Interviewer: What is the target, and where is the site?

Designer: It is the guanine nucleotide exchange factor MSS4, from a protostome. The site is a hydrophobic patch of helix and strand residues, bordered by charges.

Interviewer: The target sequence is: MTSELSLTHEQLVEDGRNKTKLFCERCNSTVLLPNKAVYCEVEFFLPHMKKKTDGTSDTGETIRKYWKVEDMFEFENLGFTNTVETIKYLICADCEIGPIGWHDINDKKAFYIALERVKHAD

The starting nanobody is: EVQLVESGGGLVQPGRSLTLSCAASGFTDGIDIMGWYRQAPGKQRELVAAIDSDDTDYADSVKGRFTISRDNAKNSIYLQMNSLRPEDTALYYCAAASEEYDASLLYWGQGTQVTVSS

This is the structural model for those sequences.
Amino acid sequence: MTSELSLTHEQLVEDGRNKTKLFCERCNSTVLLPNKAVYCEVEFFLPHMKKKTDGTSDTGETIRKYWKVEDMFEFENLGFTNTVETIKYLICADCEIGPIGWHDINDKKAFYIALERVKHAD
Amino acid sequence: EVQLVESGGGLVQPGRSLTLSCAASGFTDGIDIMGWYRQAPGKQRELVAAIDSDDTDYADSVKGRFTISRDNAKNSIYLQMNSLRPEDTALYYCAAASEEYDASLLYWGQGTQVTVSS
Repeated sequence: MTSELSLTHEQLVEDGRNKTKLFCERCNSTVLLPNKAVYCEVEFFLPHMKKKTDGTSDTGETIRKYWKVEDMFEFENLGFTNTVETIKYLICADCEIGPIGWHDINDKKAFYIALERVKHAD
Repeated sequence: EVQLVESGGGLVQPGRSLTLSCAASGFTDGIDIMGWYRQAPGKQRELVAAIDSDDTDYADSVKGRFTISRDNAKNSIYLQMNSLRPEDTALYYCAAASEEYDASLLYWGQGTQVTVSS
């Protein structure tokens, strides 16, 4: 019997959308309600998560699994960084930890939240 | 202080029209996008219409019946709602996003009630 399991696609995705709420990993604020995002896969480099006040990560990782949201007002809790080239990084507005995702200002209907940078729960 | 003030809601019969207005004030860095959202009892809040510059976006359920417009001089948006149906009954919220160098914040009005009933 397994004592701990990673959440599976079936536990997270229903009809192509997020089955559960998404929460900030640090402060537990609600980021997104169920059925608001579409699961997608796109490779994108995200800097390692940091507090806004720490302003220090020059390294990061390429993440492939994202929740795509088409309207920023679907988020319950969302902040943005300044634009770097065409990219705004997404952060938790309450605790200012991020990046939890990314948005290209040239793709107005696409806001990407990395699955591995948020908590999934009801 | 940032404020979004909605007006124009009310009780109307099916098939009639209403115009909603929302005035924004207190935005020091300007307004990136504005929109109308609605929430019916027991349902999640949903997009009705949004506008930035000249681009508009509508929920499928209101296309052809509702029109959003913006008056940049007054920092106001409007929602012309034609051919209203009972399913349009909801609390209608104005929403706006400011743009700041550190973060963008999402702002909501208090809402104006639209009730479509015989």

How should we read what follows?

Designer: The structures and binding changes are computed, not measured, and may be mistaken. Numbering runs sequentially along each chain, without an antibody scheme.

Interviewer: What does Tyr101Thr/Leu106Phe do in CDR3?

Designer: Tyr101 contacts target Asn82, and Leu106 rests against target Met72 and Phe73. The variant is predicted to bind more weakly. It has no reliable pose, and neither substitution can be singled out.

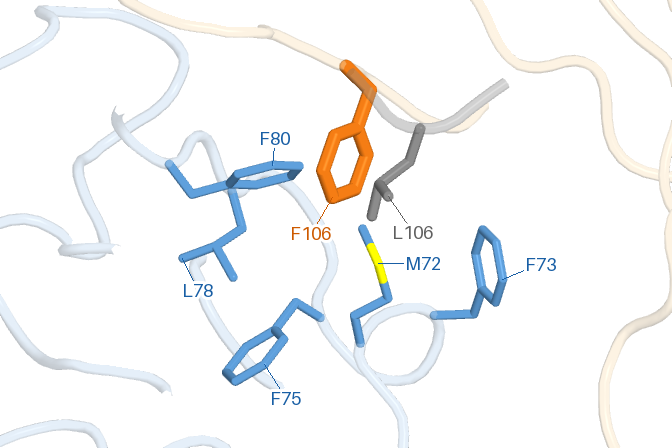
Leu106Phe near target Met72 and Phe73, with the old side chain gray, the new one orange and target residues blue. Dashes in these pictures mark polar contacts in a single prediction; the text follows the consensus of the predictions, so the two can differ.

Interviewer: And Ala103Leu?

Designer: Ala103 makes a backbone hydrogen bond with target Phe80. With leucine, the nanobody is predicted to bind much more tightly, becoming the best design so far. Leu103 nestles among target Lys52, Gly79, Phe80, Thr81, Ile91 and Glu96, probably filling space that alanine's methyl group leaves empty.

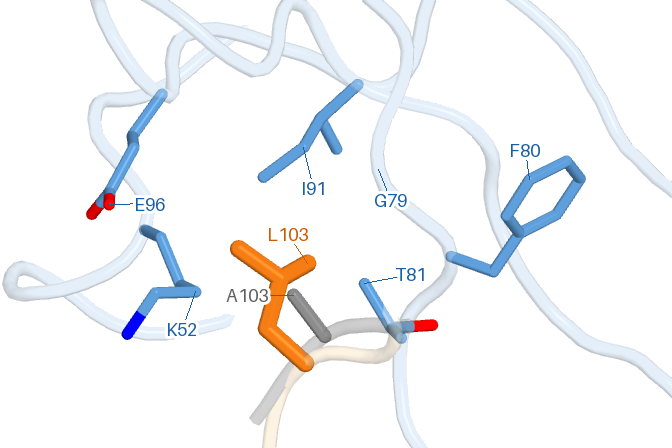
Ala103Leu among target Lys52, Phe80, Ile91 and Glu96.

Interviewer: What about Ala96Trp/Asp102Ser?

Designer: Ala96 grazes target Phe73, while Asp102 forms a salt bridge with target Lys52. Predicted binding is much weaker. No dependable pose emerges; tryptophan's bulk or the lost charge could be responsible.

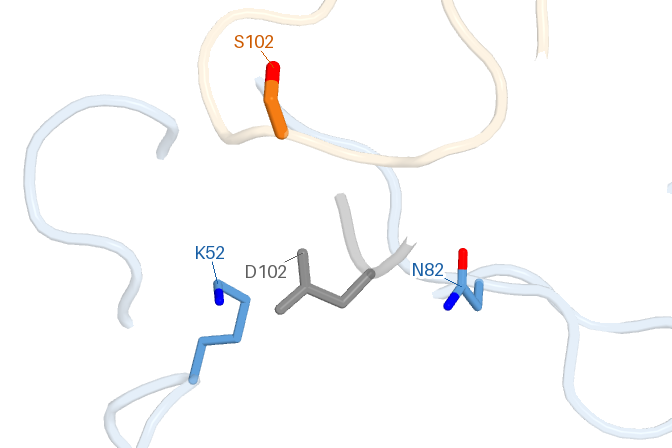
Asp102Ser, overlaid on the earlier pose, near target Lys52 and Asn82.

Interviewer: How does Ser104Asn/Leu106Val fare?

Designer: Ser104 pairs its backbone with target Phe80, and Leu106 touches target Met72, Phe73 and Phe80. This variant is predicted to bind far more weakly. Its placement is uncertain, but valine may be too short to span that patch.

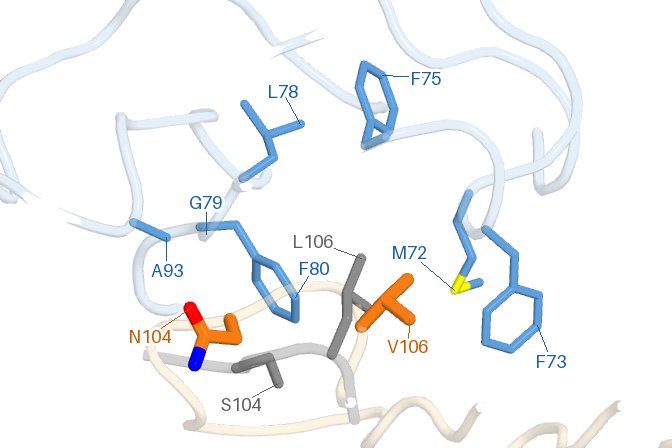
Ser104Asn/Leu106Val beside target Met72, Phe73 and Phe80.

Interviewer: And Asp52Tyr/Ser104Tyr?

Designer: Asp52, in CDR2, pairs with target Lys108, and Ser104 lies against target Phe80. The prediction is much weaker binding. Tyr104 keeps the backbone bond and reaches target Met72, but Tyr52 finds no steady partner, and Asp102 loses its bridge to target Lys52. The lost charge pairs may outweigh the added packing.

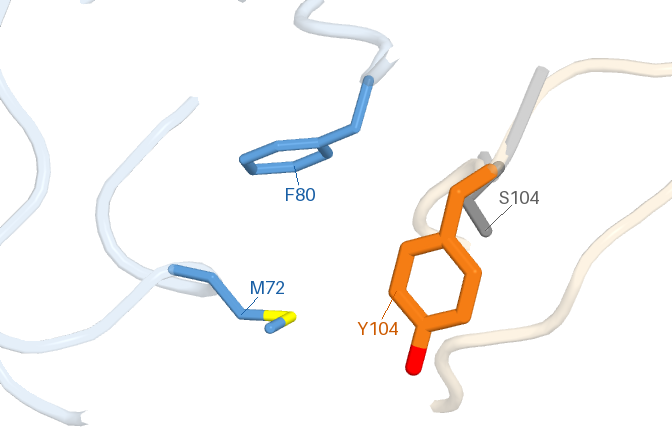
Ser104Tyr beside target Met72 and Phe80.

Interviewer: What happens with Ala97Leu/Glu100Val?

Designer: Ala97 touches target Met72, and Glu100 only brushes target Asn82. The variant is expected to bind far more weakly. Leu97 adds target Phe80 and Val100 has no lasting contact, while binder Asp55 loses its bridge to target Lys108 and Leu103 leaves target Gly79. The larger residue at 97 may shift the nanobody.

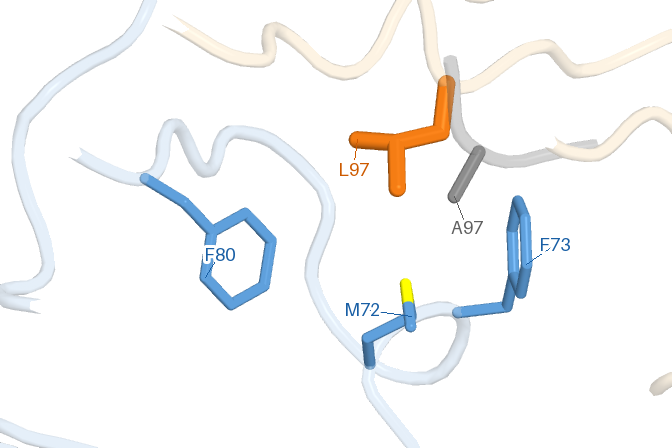
Ala97Leu near target Met72, Phe73 and Phe80.

Interviewer: And Leu103His/Leu106Pro?

Designer: Leu103 occupies the hollow by target Ile91, and Leu106 covers the patch around target Phe73. Replacing both is predicted to weaken binding greatly. No trustworthy pose results. Histidine is more polar and proline constrains the backbone, so either could disrupt packing.

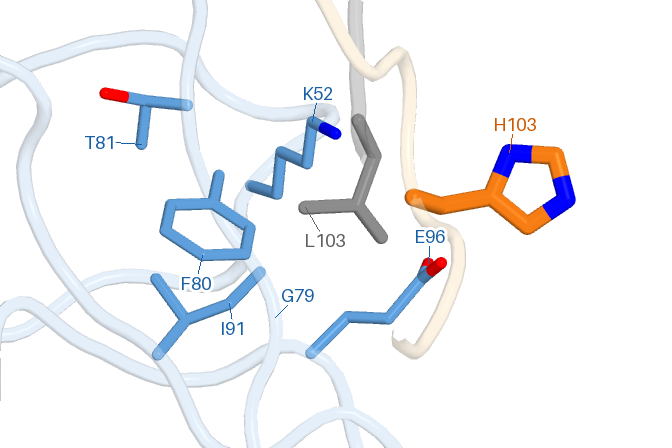
Leu103His among target Lys52, Phe80 and Ile91.

Interviewer: What about Thr28Ile/Glu99Arg?

Designer: Neither Thr28 in CDR1 nor Glu99 in CDR3 steadily contacts the target. The variant is predicted to bind more tightly and becomes the best design so far. The new residues also lack steady partners, and Tyr101 loses its hydrogen bond to target Asn82, so the contacts don't explain the gain.

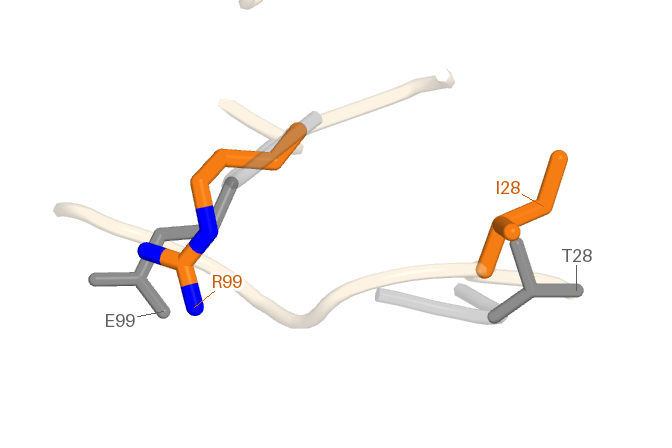
Thr28Ile/Glu99Arg, with no target residue close enough to draw.

Interviewer: How about Asp57Glu/Asp102Pro?

Designer: Asp57 forms a salt bridge with target Lys109, as Asp102 does with target Lys52. Modelled binding is much weaker, with no settled pose. Glutamate keeps its charge, whereas proline removes one and stiffens the loop, making it the likelier cause.

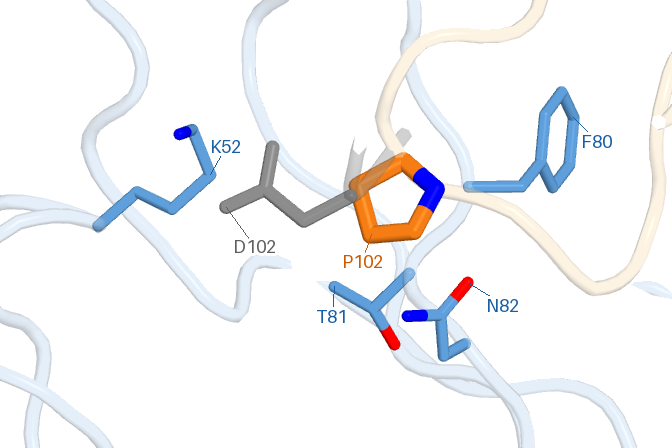
Asp102Pro, overlaid on the earlier pose, near target Lys52 and Asn82.

Interviewer: And Ser53Gly/Ala97Leu?

Designer: Ser53, in CDR2, has no steady partner; Ala97 meets target Met72. This variant is predicted to bind much more weakly. Gly53 stays unengaged and Leu97 reaches target Phe80, but Asp57 loses target Lys109, and binder Tyr37 stops packing against target Asp71. Again, leucine may displace the interface.

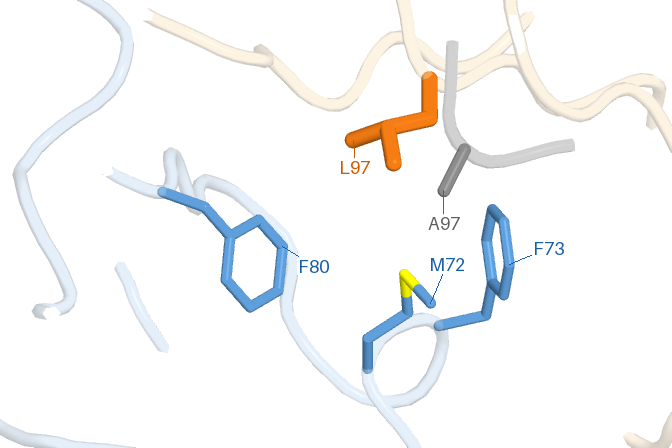
Ala97Leu beside target Met72, Phe73 and Phe80.

Interviewer: What does Thr56Ile/Asp102Pro do?

Designer: Thr56 makes no lasting contact, while Asp102 pairs with target Lys52. Binding is predicted to be far weaker. The pose is unresolved, as in the other Pro102 variant, which points toward proline without isolating it.

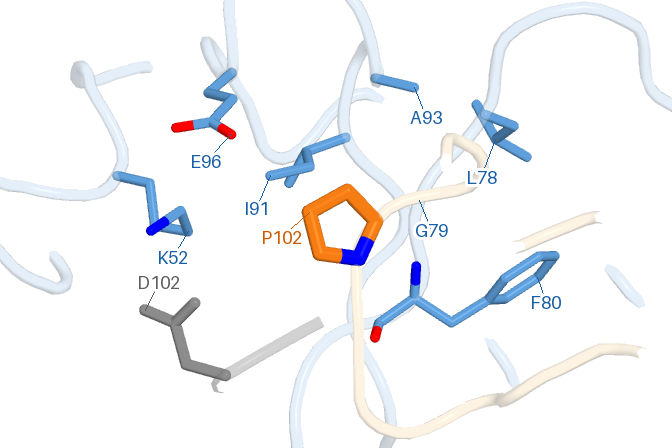
Asp102Pro, overlaid on the earlier pose, with target Lys52, Phe80 and Glu96.

Interviewer: And Leu106Tyr?

Designer: Leu106 sits against target Met72, Phe73 and Phe80. With tyrosine, the nanobody is predicted to bind much more weakly. There is no reliable pose, but a rigid ring with a polar hydroxyl probably fits this greasy patch poorly.

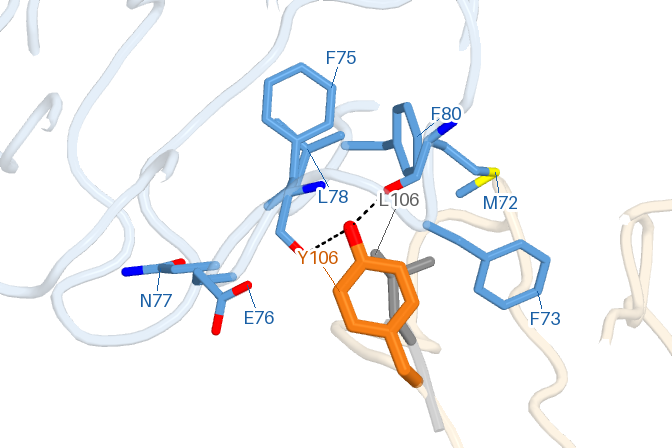
Leu106Tyr near target Met72, Phe73 and Phe80.

Interviewer: What about Ala97Leu/Leu105Lys?

Designer: Ala97 contacts target Met72, and Leu105 contacts target Ala93. Much weaker binding is predicted. Yet Leu97 adds target Phe80, and Lys105 gains a hydrogen bond to target Ala93's backbone and a salt bridge with target Glu96. Binder Glu100 also approaches that glutamate, so repulsion, or crowding at 97, may outweigh the gains.

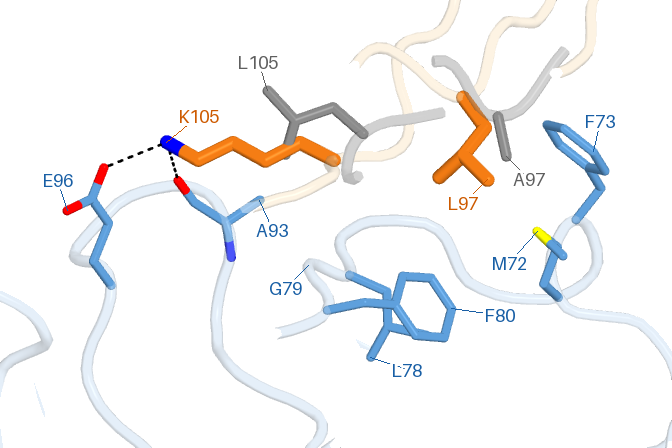
Ala97Leu/Leu105Lys with target Met72, Phe80, Ala93 and Glu96.

Interviewer: How does Asp57Glu/Ser98Ile fare?

Designer: Asp57 pairs with target Lys109, and Ser98 has no steady contact. Predicted to bind more tightly, this becomes the best design so far. Glu57 keeps the bridge and Ile98 finds no partner, so the contacts leave the gain unexplained. It does suggest that proline was the problem in Asp57Glu/Asp102Pro.

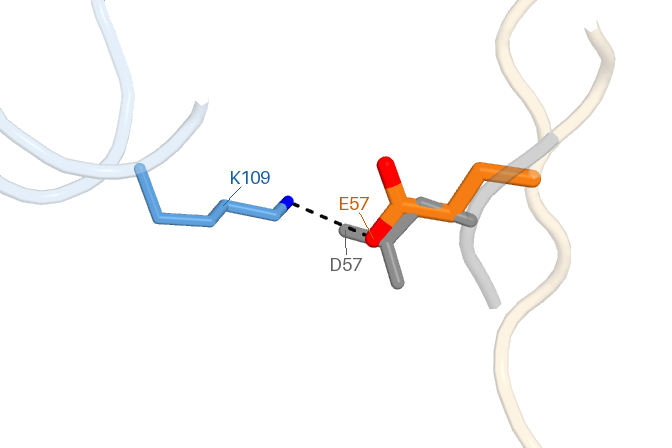
Asp57Glu beside target Lys109.

Interviewer: And Ile33Val?

Designer: Ile33, in CDR1, leans on target Phe73. Predicted binding is essentially unchanged, and isoleucine stays. Valine keeps that contact, so the extra methyl group seems dispensable.

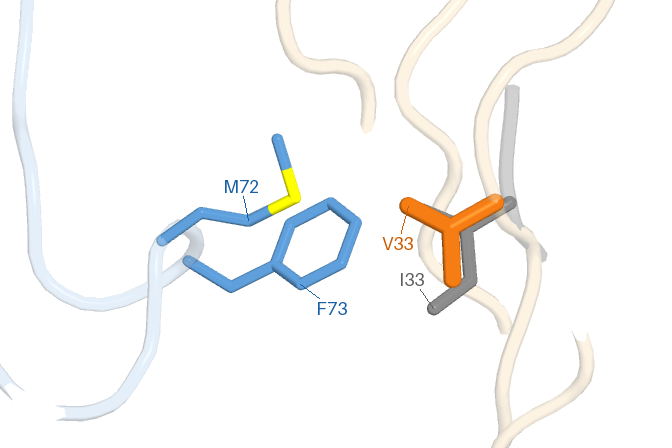
Ile33Val near target Met72 and Phe73.

Interviewer: What happens with Asp54Ser/Leu103His?

Designer: Asp54 lacks a steady partner, while Leu103 fills the hollow by target Phe80 and Ile91. The variant is predicted to bind more weakly. Ser54 grazes target Lys108, and His103 retains only target Lys52, suggesting that a polar ring cannot replace leucine's packing.

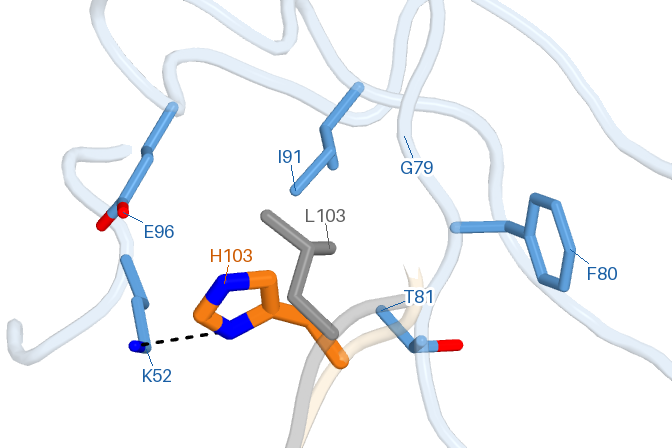
Leu103His with target Lys52, Phe80 and Ile91.

Interviewer: And Ala97Leu/Leu106Ile?

Designer: Both original residues touch target Met72, and Leu106 also meets target Phe73 and Phe80. The prediction is weaker binding. Leu97 adds target Phe80, but Ile106 loses target Met72 and Leu103 loses target Thr81. Extra bulk or altered branching may unsettle the loop.

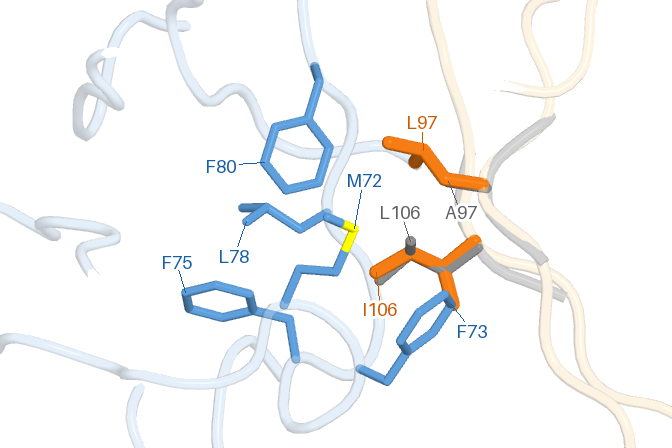
Ala97Leu/Leu106Ile near target Met72, Phe73 and Phe80.

Interviewer: Which design is best overall?

Designer: The one carrying Thr28Ile/Asp57Glu/Ser98Ile/Glu99Arg/Ala103Leu. It is predicted to bind much more tightly than the starting nanobody, with a confidently modelled interface.

Its sequence is: EVQLVESGGGLVQPGRSLTLSCAASGFIDGIDIMGWYRQAPGKQRELVAAIDSDDTEYADSVKGRFTISRDNAKNSIYLQMNSLRPEDTALYYCAAAIREYDLSLLYWGQGTQVTVSS

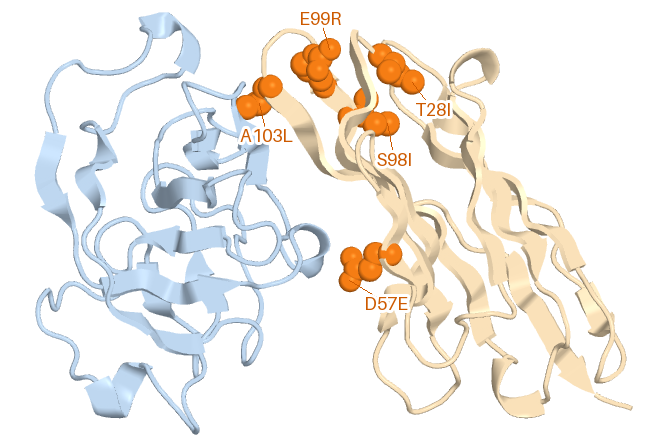
The final complex, with the target pale blue, the binder pale orange and the substituted side chains as orange spheres.

Interviewer: What does this target want from a binder?

Designer: The predictions favor a hydrophobic center built on leucines: Leu103 in the hollow by target Phe80 and Ile91, and Leu106 across target Met72, Phe73 and Phe80. Binder Tyr37, Ala95, Trp108 and either isoleucine or valine at 33 surround target Phe73, while Ser104 pairs its backbone with target Phe80.

Around that center, they favor acidic side chains facing lysines: Asp52 and Asp55 at target Lys108, Glu57 or aspartate at target Lys109, and Asp102 at target Lys52.

They disfavor tyrosine at binder position 106. With less certainty, because the substitutions come in pairs, they also disfavor the other replacements tried there, histidine at 103, leucine at 97, and losing the acid at 52 or 102. Added contacts alone do not ensure tighter predicted binding, especially when existing packing or salt bridges give way.